Designing an antibody Fv against a Bacillus DUF2691 protein

The target was a DUF2691 domain-containing protein from Bacillus, possibly just one domain of it. The site combined strands and loops, with acidic side chains beside aromatic and aliphatic ones. All structures and binding effects here were predicted rather than measured, so they may be mistaken.

Target sequence: MRRGVSFEIPNRSGCFLSDVLKPIRISDYDWLLDGCEWYIVQHERLTDEELFPGDQNVVEGEALQTRLANTSYTIFADMKAFPKNQHPEQIETYGEFIKSDCRLVVLIADSCYASIYCKDQKQIGLLYRNAKACGFGHVEYITDENDARTGMHV

Starting Fv: VH: EVQLVESGGDLVKPGGSLKLSCAASGFTIGKHWMSWVRQTPDKRLEWVATIRKGSSSAYYPDTVKGRFTISRDNAKNTLYLQMSSLKSEDTAMYYCTRHTYLPTEKSPDLYYWGQGTSVTVSS VL: NIMMTQSPSSLAVSAGEKVTMNCKSSQSLVRPFNGENSLAWYQQKPGQSPKLLIYWASTRASGVPDRFTGSGSGTDFTLTISSVQTEDLAVYYCHQNLIGTPSTFGGGTKLEIK

Folding the sequences together gives this model.
Amino acid sequence: MRRGVSFEIPNRSGCFLSDVLKPIRISDYDWLLDGCEWYIVQHERLTDEELFPGDQNVVEGEALQTRLANTSYTIFADMKAFPKNQHPEQIETYGEFIKSDCRLVVLIADSCYASIYCKDQKQIGLLYRNAKACGFGHVEYITDENDARTGMHV
Amino acid sequence: EVQLVESGGDLVKPGGSLKLSCAASGFTIGKHWMSWVRQTPDKRLEWVATIRKGSSSAYYPDTVKGRFTISRDNAKNTLYLQMSSLKSEDTAMYYCTRHTYLPTEKSPDLYYWGQGTSVTVSS
Amino acid sequence: NIMMTQSPSSLAVSAGEKVTMNCKSSQSLVRPFNGENSLAWYQQKPGQSPKLLIYWASTRASGVPDRFTGSGSGTDFTLTISSVQTEDLAVYYCHQNLIGTPSTFGGGTKLEIK
């Protein structure tokens, strides 16, 4: 059973969160953010402005989509998509993910390593093909057999 | 003025438990990467635990993983290290530190160290 | 883990002499985004906590005298004290905090004044 997709994004500024989520209708969800370290880049310079302030942990998909249009540098991202008008709760394990209303988990670590977990098998295929089309490195499916992750965090 | 003050070090027996505290002032602890670093009697420095800003995600070396837990209380502006299953090799001076990890840091002197708190694990 | 090797383990010099000590990492410490080396030097005087001297391999921390100079890149790094003062008696540690790896310290270089 496929759980998601893993790949490597370039270690530089860009709009890579927007690129990795292209197959996803971001605006259809509310997003739980947790400990993201991502910064706006202006005039090719890194700024102190976070893509989202750290004290806002649930954001509407339209607001997220708008902010992702900014050029940014992402060091850590921890983003969980829930159907609108739910009460998002933090997900600790893959088992909790499966039992929850959460539809998608997006994890980026160390500016490069991306993992996207998704419940819909067709959507997993679209995310895989999108990552390949973007030219990202080491694009692989995450499966029940190869998943070594112990927690749904970065 | 940034200050870090550790407390809670003690003499404990092997297999025992101890909780260290680090009271921070002059900055908001939840907005920074925080670490514990220990210095053993032979003067070697060893990283022990890190907690990321704005997150409960924690990192440990294999030597303490499963036995030590770093946490913080943002309301009290305090960092903790819960130690269990203590061994004689855990004997050290324990320092609370703030690491610089962001390329946008305006002050390069964000590596603040407390005075340390001493832990001795002995029969 | 990135192994940090310092040499020499100790040295003794007279005040006014030039001192050089080395730190070698088992892999490159260059940060991908900005090209900076994730290497710092710390000074620990007897009875005191470590104090940051140099960060990003060559940038002096606030209040550090000009006689302290960091240099090198990649895997080979050097701390130089151009004219040693009696108050420079300390153990000097190199340290890497490259994102994505456990933070590690070198074993230290003890500087004694004759």

H: and L: mark the binder's heavy and light chains, and unprefixed residues belong to the target. Numbering runs sequentially along each chain. At the start, CDR-H1 and CDR-H2 met Glu37 and Phe76, CDR-H3 lay against Tyr39, Leu46 and Asp48, and the light chain reached Asn11, Leu46, Tyr73 and Ile75. The starting design was the first running best.

The H:L102I/L:F33D variant of the binder was predicted to lose affinity. H:Leu102 in CDR-H3 had rested on Tyr39, and L:Phe33 in CDR-L1 on Leu46 and Tyr73. The mutant could not be placed reliably. A carboxylate plausibly suited that hydrophobic patch poorly, though the isoleucine may also have mattered.

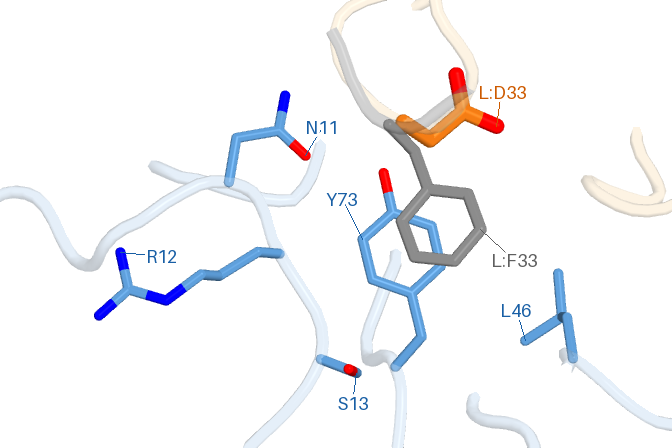
L:F33D near Leu46 and Tyr73, laid onto the earlier pose, with the old side chain gray, the new one orange and target residues blue. Only one of the repeated predictions is pictured each time, with dashes for its possible hydrogen bonds; the text follows the consensus of the predictions, so the two can differ.

Applied to the running best, H:G54D/H:S55G/H:T104W/L:F33W strongly disfavored predicted binding. H:Gly54 in CDR-H2 had made a backbone hydrogen bond with Gly35, and H:Thr104 had hydrogen-bonded to Asp48. No dependable pose emerged, so added charge and added bulk both remained suspects.

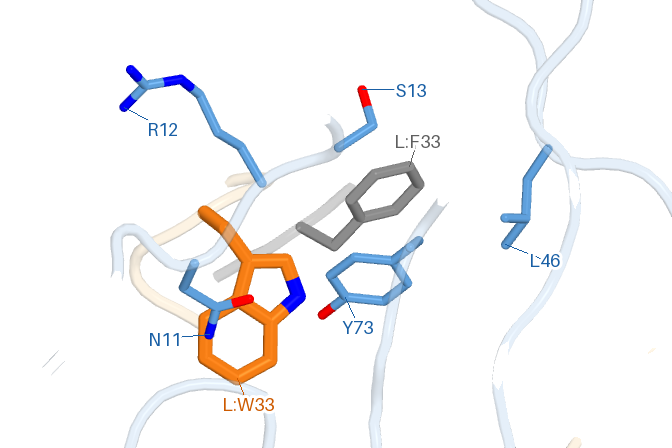
L:F33W near Leu46 and Tyr73, laid onto the earlier pose.

It would seem that H:L102R/L:G100K left predicted affinity lower. Arginine replaced the leucine on Tyr39, and lysine replaced a CDR-L3 glycine that grazed Asp110. The binding mode became uncertain, suggesting that nearby acids did not make positive charge welcome everywhere.

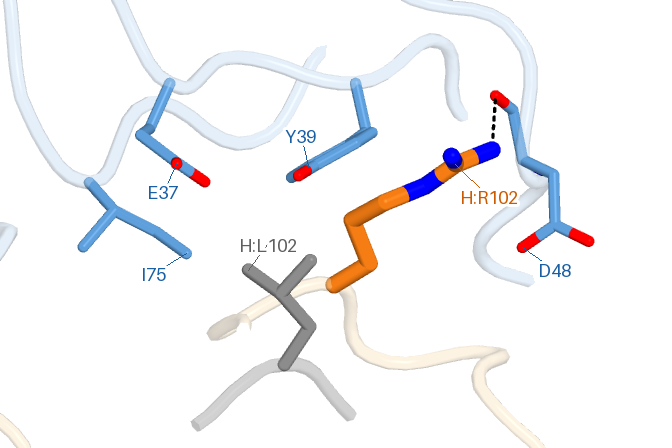
H:L102R with Glu37, Tyr39, Asp48 and Ile75.

The H:W33T/L:N34L variant gained a great deal of predicted affinity and became the running best. H:Trp33 in CDR-H1 had hydrogen-bonded to Glu37 and leaned on Phe76, whereas threonine only brushed Glu37. L:Asn34 had lacked a steady partner, but leucine settled on Leu46 and Tyr73. CDR-H2 also picked up contacts with Asp34, Gly35 and His153. Better hydrophobic cover and room for that loop were both plausible causes.

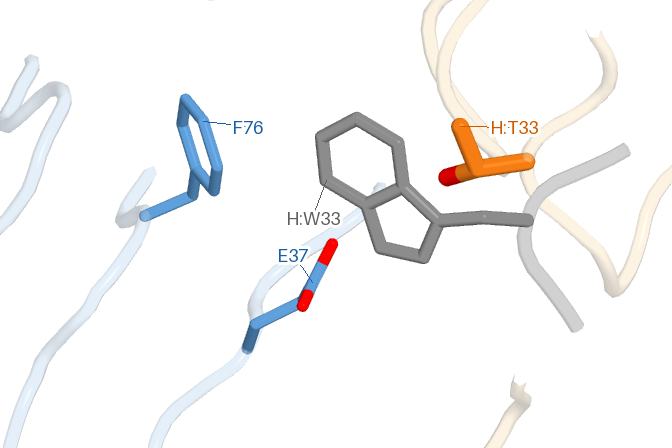
H:W33T beside Glu37 and Phe76.

Applied to the running best, L:L34R was predicted to disfavor binding sharply. Without the leucine on Leu46 and Tyr73, the complex had no trustworthy pose. This lone substitution suggested that the patch tolerated charge badly.

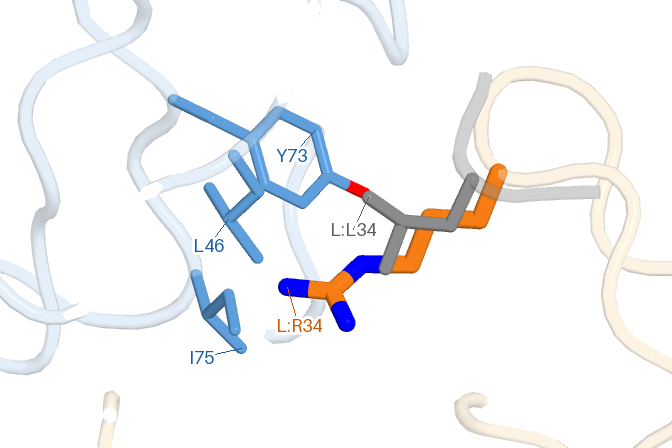
L:L34R near Leu46, Tyr73 and Ile75, laid onto the earlier pose.

It would seem that H:S57D left modelled affinity far lower. The CDR-H2 serine had hydrogen-bonded to His153 and the backbone of Val154, and the mutant's placement was unreliable. Aspartate cannot donate a hydrogen bond as a hydroxyl does, and may have been repelled by the end of the target chain.

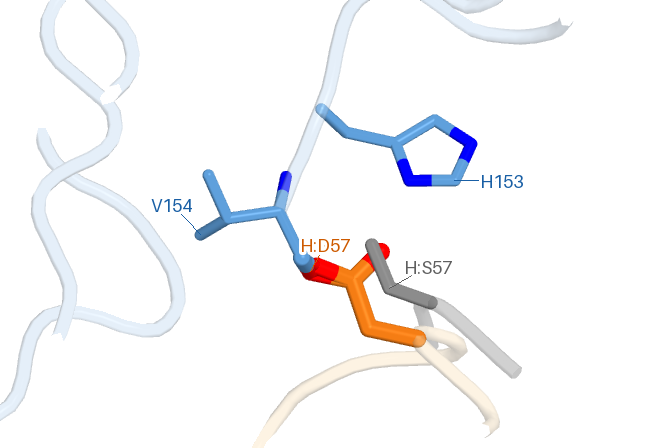
H:S57D beside His153 and Val154.

The H:S55P/H:P103A variant was expected to lose affinity. H:Ser55 had touched His153 and made hydrogen bonds involving its own backbone with Asp34 and that of Val154. Proline, with no hydroxyl or backbone NH, merely sat against Asp34. In CDR-H3, alanine kept little of the packing of H:Pro103 on Tyr39, and H:Thr104 lost its backbone bond to Asp48.

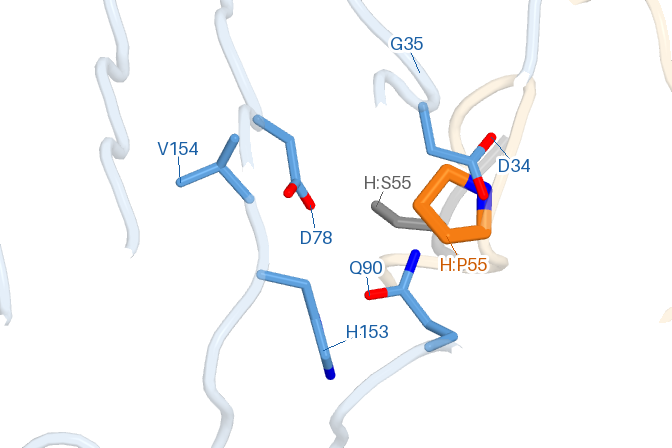
H:S55P with Asp34, Gly35, His153 and Val154.

Applied to the running best, H:G30R favored predicted binding and was carried forward. The CDR-H1 glycine had made no lasting contact, while arginine formed a salt bridge with Asp34 and a hydrogen bond to Gln56. H:Ser55 traded its bond to Asp34 for one to Asp78. A long, positive side chain apparently suited this acidic loop.

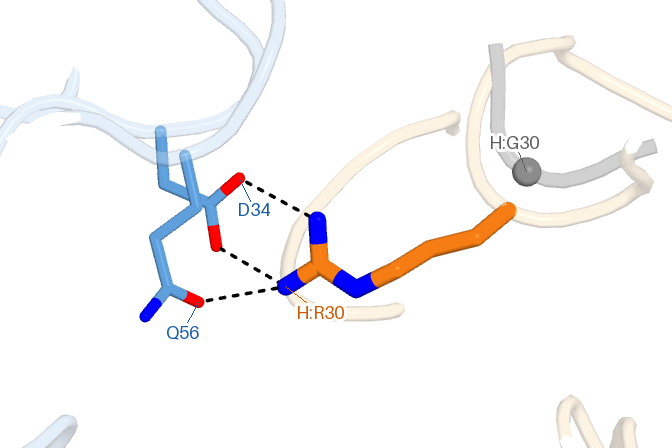
H:G30R with Asp34 and Gln56.

It would seem that H:S56N/L:L34K left computed affinity much lower. Asparagine skimmed His153 just as H:Ser56 had. Lysine, however, gave up Tyr73 and scarcely reached Leu46, and the salt bridge from H:Lys31 to Asp55 disappeared. Given the earlier arginine result at L:34, lysine was the likelier cause.

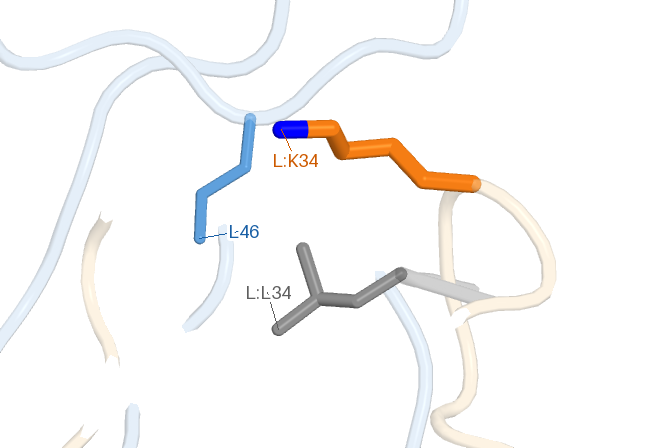
L:L34K beside Leu46, with the old binder laid onto the new pose.

The H:R30N/H:R52Y/H:S55R/L:L34F variant suffered a large predicted loss of affinity. H:Asn30 let go of Asp34 and Gln56. In CDR-H2, H:Tyr52 lay on Phe76 and Asp110 but lacked the arginine's salt bridge to Glu37. H:Arg55 reached the Gly35 backbone, while L:Phe34 kept Leu46 without Tyr73. The pose moved, and the new contacts apparently did not repay the lost charge pairs.

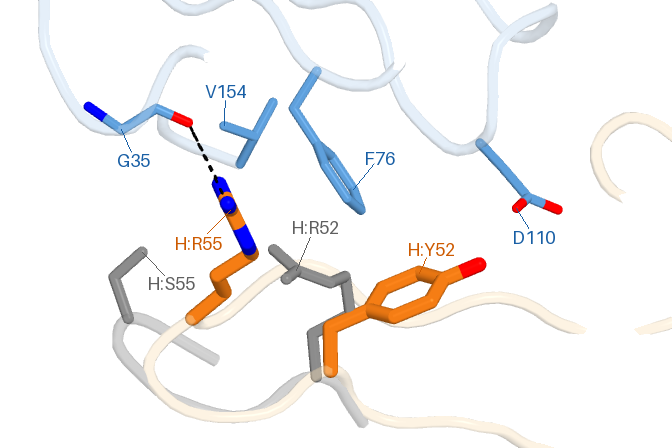
H:S55R and H:R52Y with Gly35, Phe76, Asp110 and Val154, the old binder laid onto the new pose.

Applied to the running best, H:R30N/L:F33I heavily disfavored modelled binding. Asparagine again abandoned Asp34 and Gln56. L:Phe33 had by then spanned Arg12, Ser13 and Tyr73, but the smaller isoleucine held only Tyr73. The binder shifted and H:Lys31 lost Asp55, perhaps because both ends of the interface had loosened.

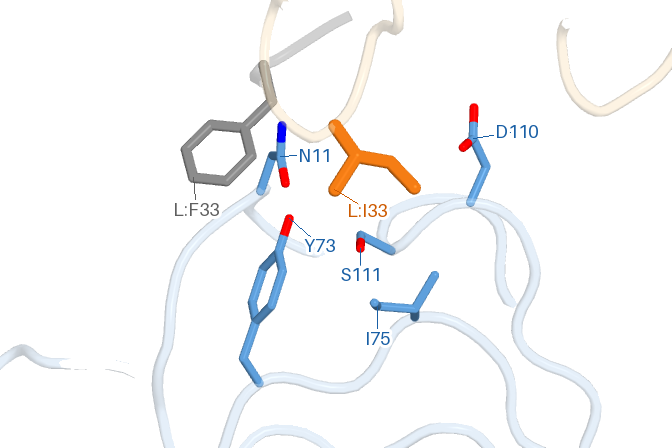
L:F33I near Asn11, Tyr73 and Ile75, with the old binder laid onto the new pose.

It would seem that H:R30S/L:F33W left predicted affinity lower. Tryptophan preserved the phenylalanine's contacts and added Val41, and H:Lys53 gained a salt bridge to Glu50. Serine found no stable partner, so losing the arginine's hold on Asp34 and Gln56 was the simpler explanation.

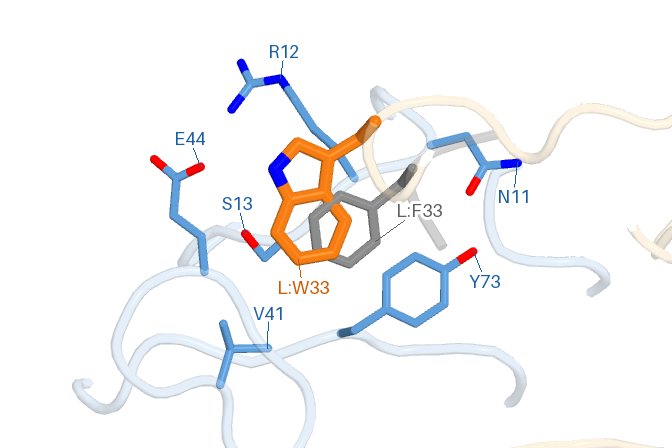
L:F33W with Arg12, Ser13, Val41 and Tyr73.

The H:R30Y/H:K106F variant was predicted to lose affinity. Tyrosine hydrogen-bonded to Asp34 but offered no charge. H:Lys106 in CDR-H3 had lain across Tyr39 and Leu46 and paired with Asp48, whereas phenylalanine held nothing steadily. Either missing salt bridge could have been responsible.

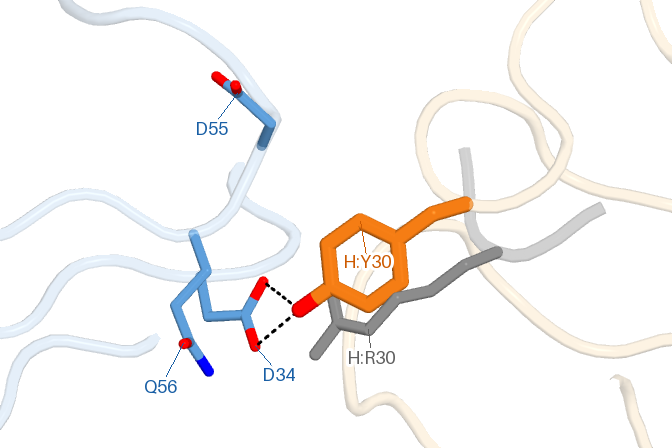
H:R30Y with Asp34, Asp55 and Gln56.

Applied to the running best, H:I29V/H:H99M/H:P103G/L:L98I favored predicted binding and was kept. None of the new residues touched the target consistently, and of the old ones only H:Pro103 had grazed it, at Asp48, so direct contacts did not explain the gain. H:Tyr101 now packed on Phe76 and H:Leu102 on Tyr39, while H:Thr104 and H:Lys106 lost some packing. CDR-H3 may have resettled, but no single substitution could be credited.

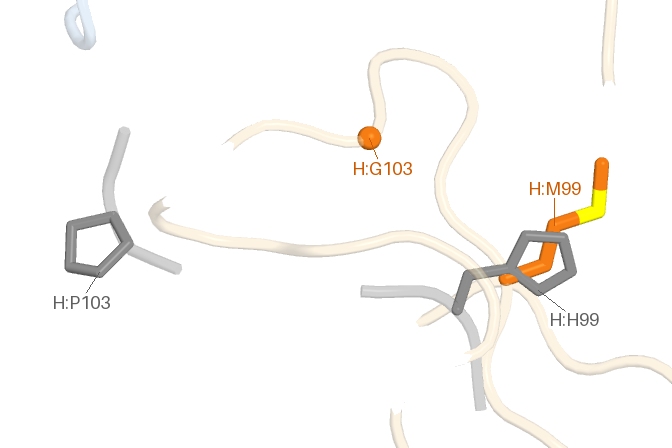
H:P103G and H:H99M, with the old binder laid onto the new pose and no target residue close enough to draw.

It would seem that H:R52N/H:G54Y/H:Y59M/L:F33W left computed affinity far lower. H:Asn52 retained Phe76 but lost the Glu37 salt bridge and the bond to the Gly35 backbone. H:Tyr54 bonded to Gly35 through its own backbone, H:Met59 made no firm contact, and L:Trp33 missed Leu46. H:Arg30 also parted from Asp34, so disrupted charge pairing was again a plausible cause.

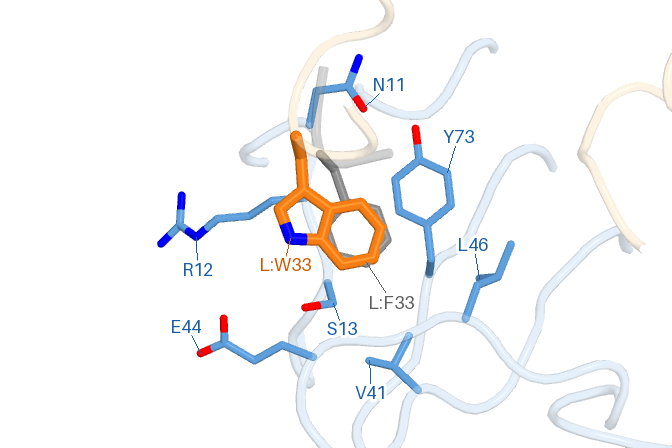
L:F33W with Arg12, Ser13, Val41, Leu46 and Tyr73.

The best design overall carried H:I29V/H:G30R/H:W33T/H:H99M/H:P103G/L:N34L/L:L98I. It had a confidently modelled interface and was predicted to bind far better than the start.

Final Fv: VH: EVQLVESGGDLVKPGGSLKLSCAASGFTVRKHTMSWVRQTPDKRLEWVATIRKGSSSAYYPDTVKGRFTISRDNAKNTLYLQMSSLKSEDTAMYYCTRMTYLGTEKSPDLYYWGQGTSVTVSS VL: NIMMTQSPSSLAVSAGEKVTMNCKSSQSLVRPFLGENSLAWYQQKPGQSPKLLIYWASTRASGVPDRFTGSGSGTDFTLTISSVQTEDLAVYYCHQNIIGTPSTFGGGTKLEIK

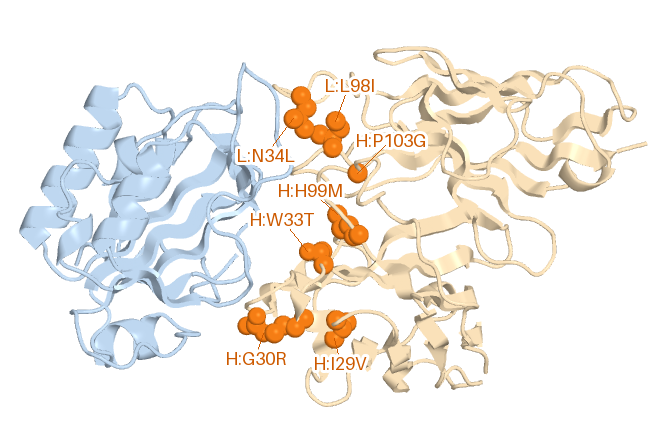
The whole final complex, with the target pale blue, the binder pale orange and side chains that differ from the start as orange spheres.

Overall, the predictions favored positive charge placed against particular acids: H:Arg30 on Asp34, H:Lys31 on Asp55 and H:Arg52 on Glu37, with H:Lys53 alongside. Of these, only H:Arg30 was tested alone. They also favored small hydroxyl side chains, H:Ser55 and H:Ser57, at His153 and Val154.

The rest of the site appeared to want hydrophobic cover: L:Phe33 and L:Leu34 over Leu46 and Tyr73, H:Leu102 on Tyr39, Leu46 and Ile75, H:Tyr101 on Phe76, and L:Ile99 on Ile75. The clearest things to avoid were positive charge at L:34 and aspartate at H:57. Replacing H:Arg30, H:Arg52, H:Leu102 or L:Phe33 also went with weaker predicted binding every time, though always alongside other substitutions.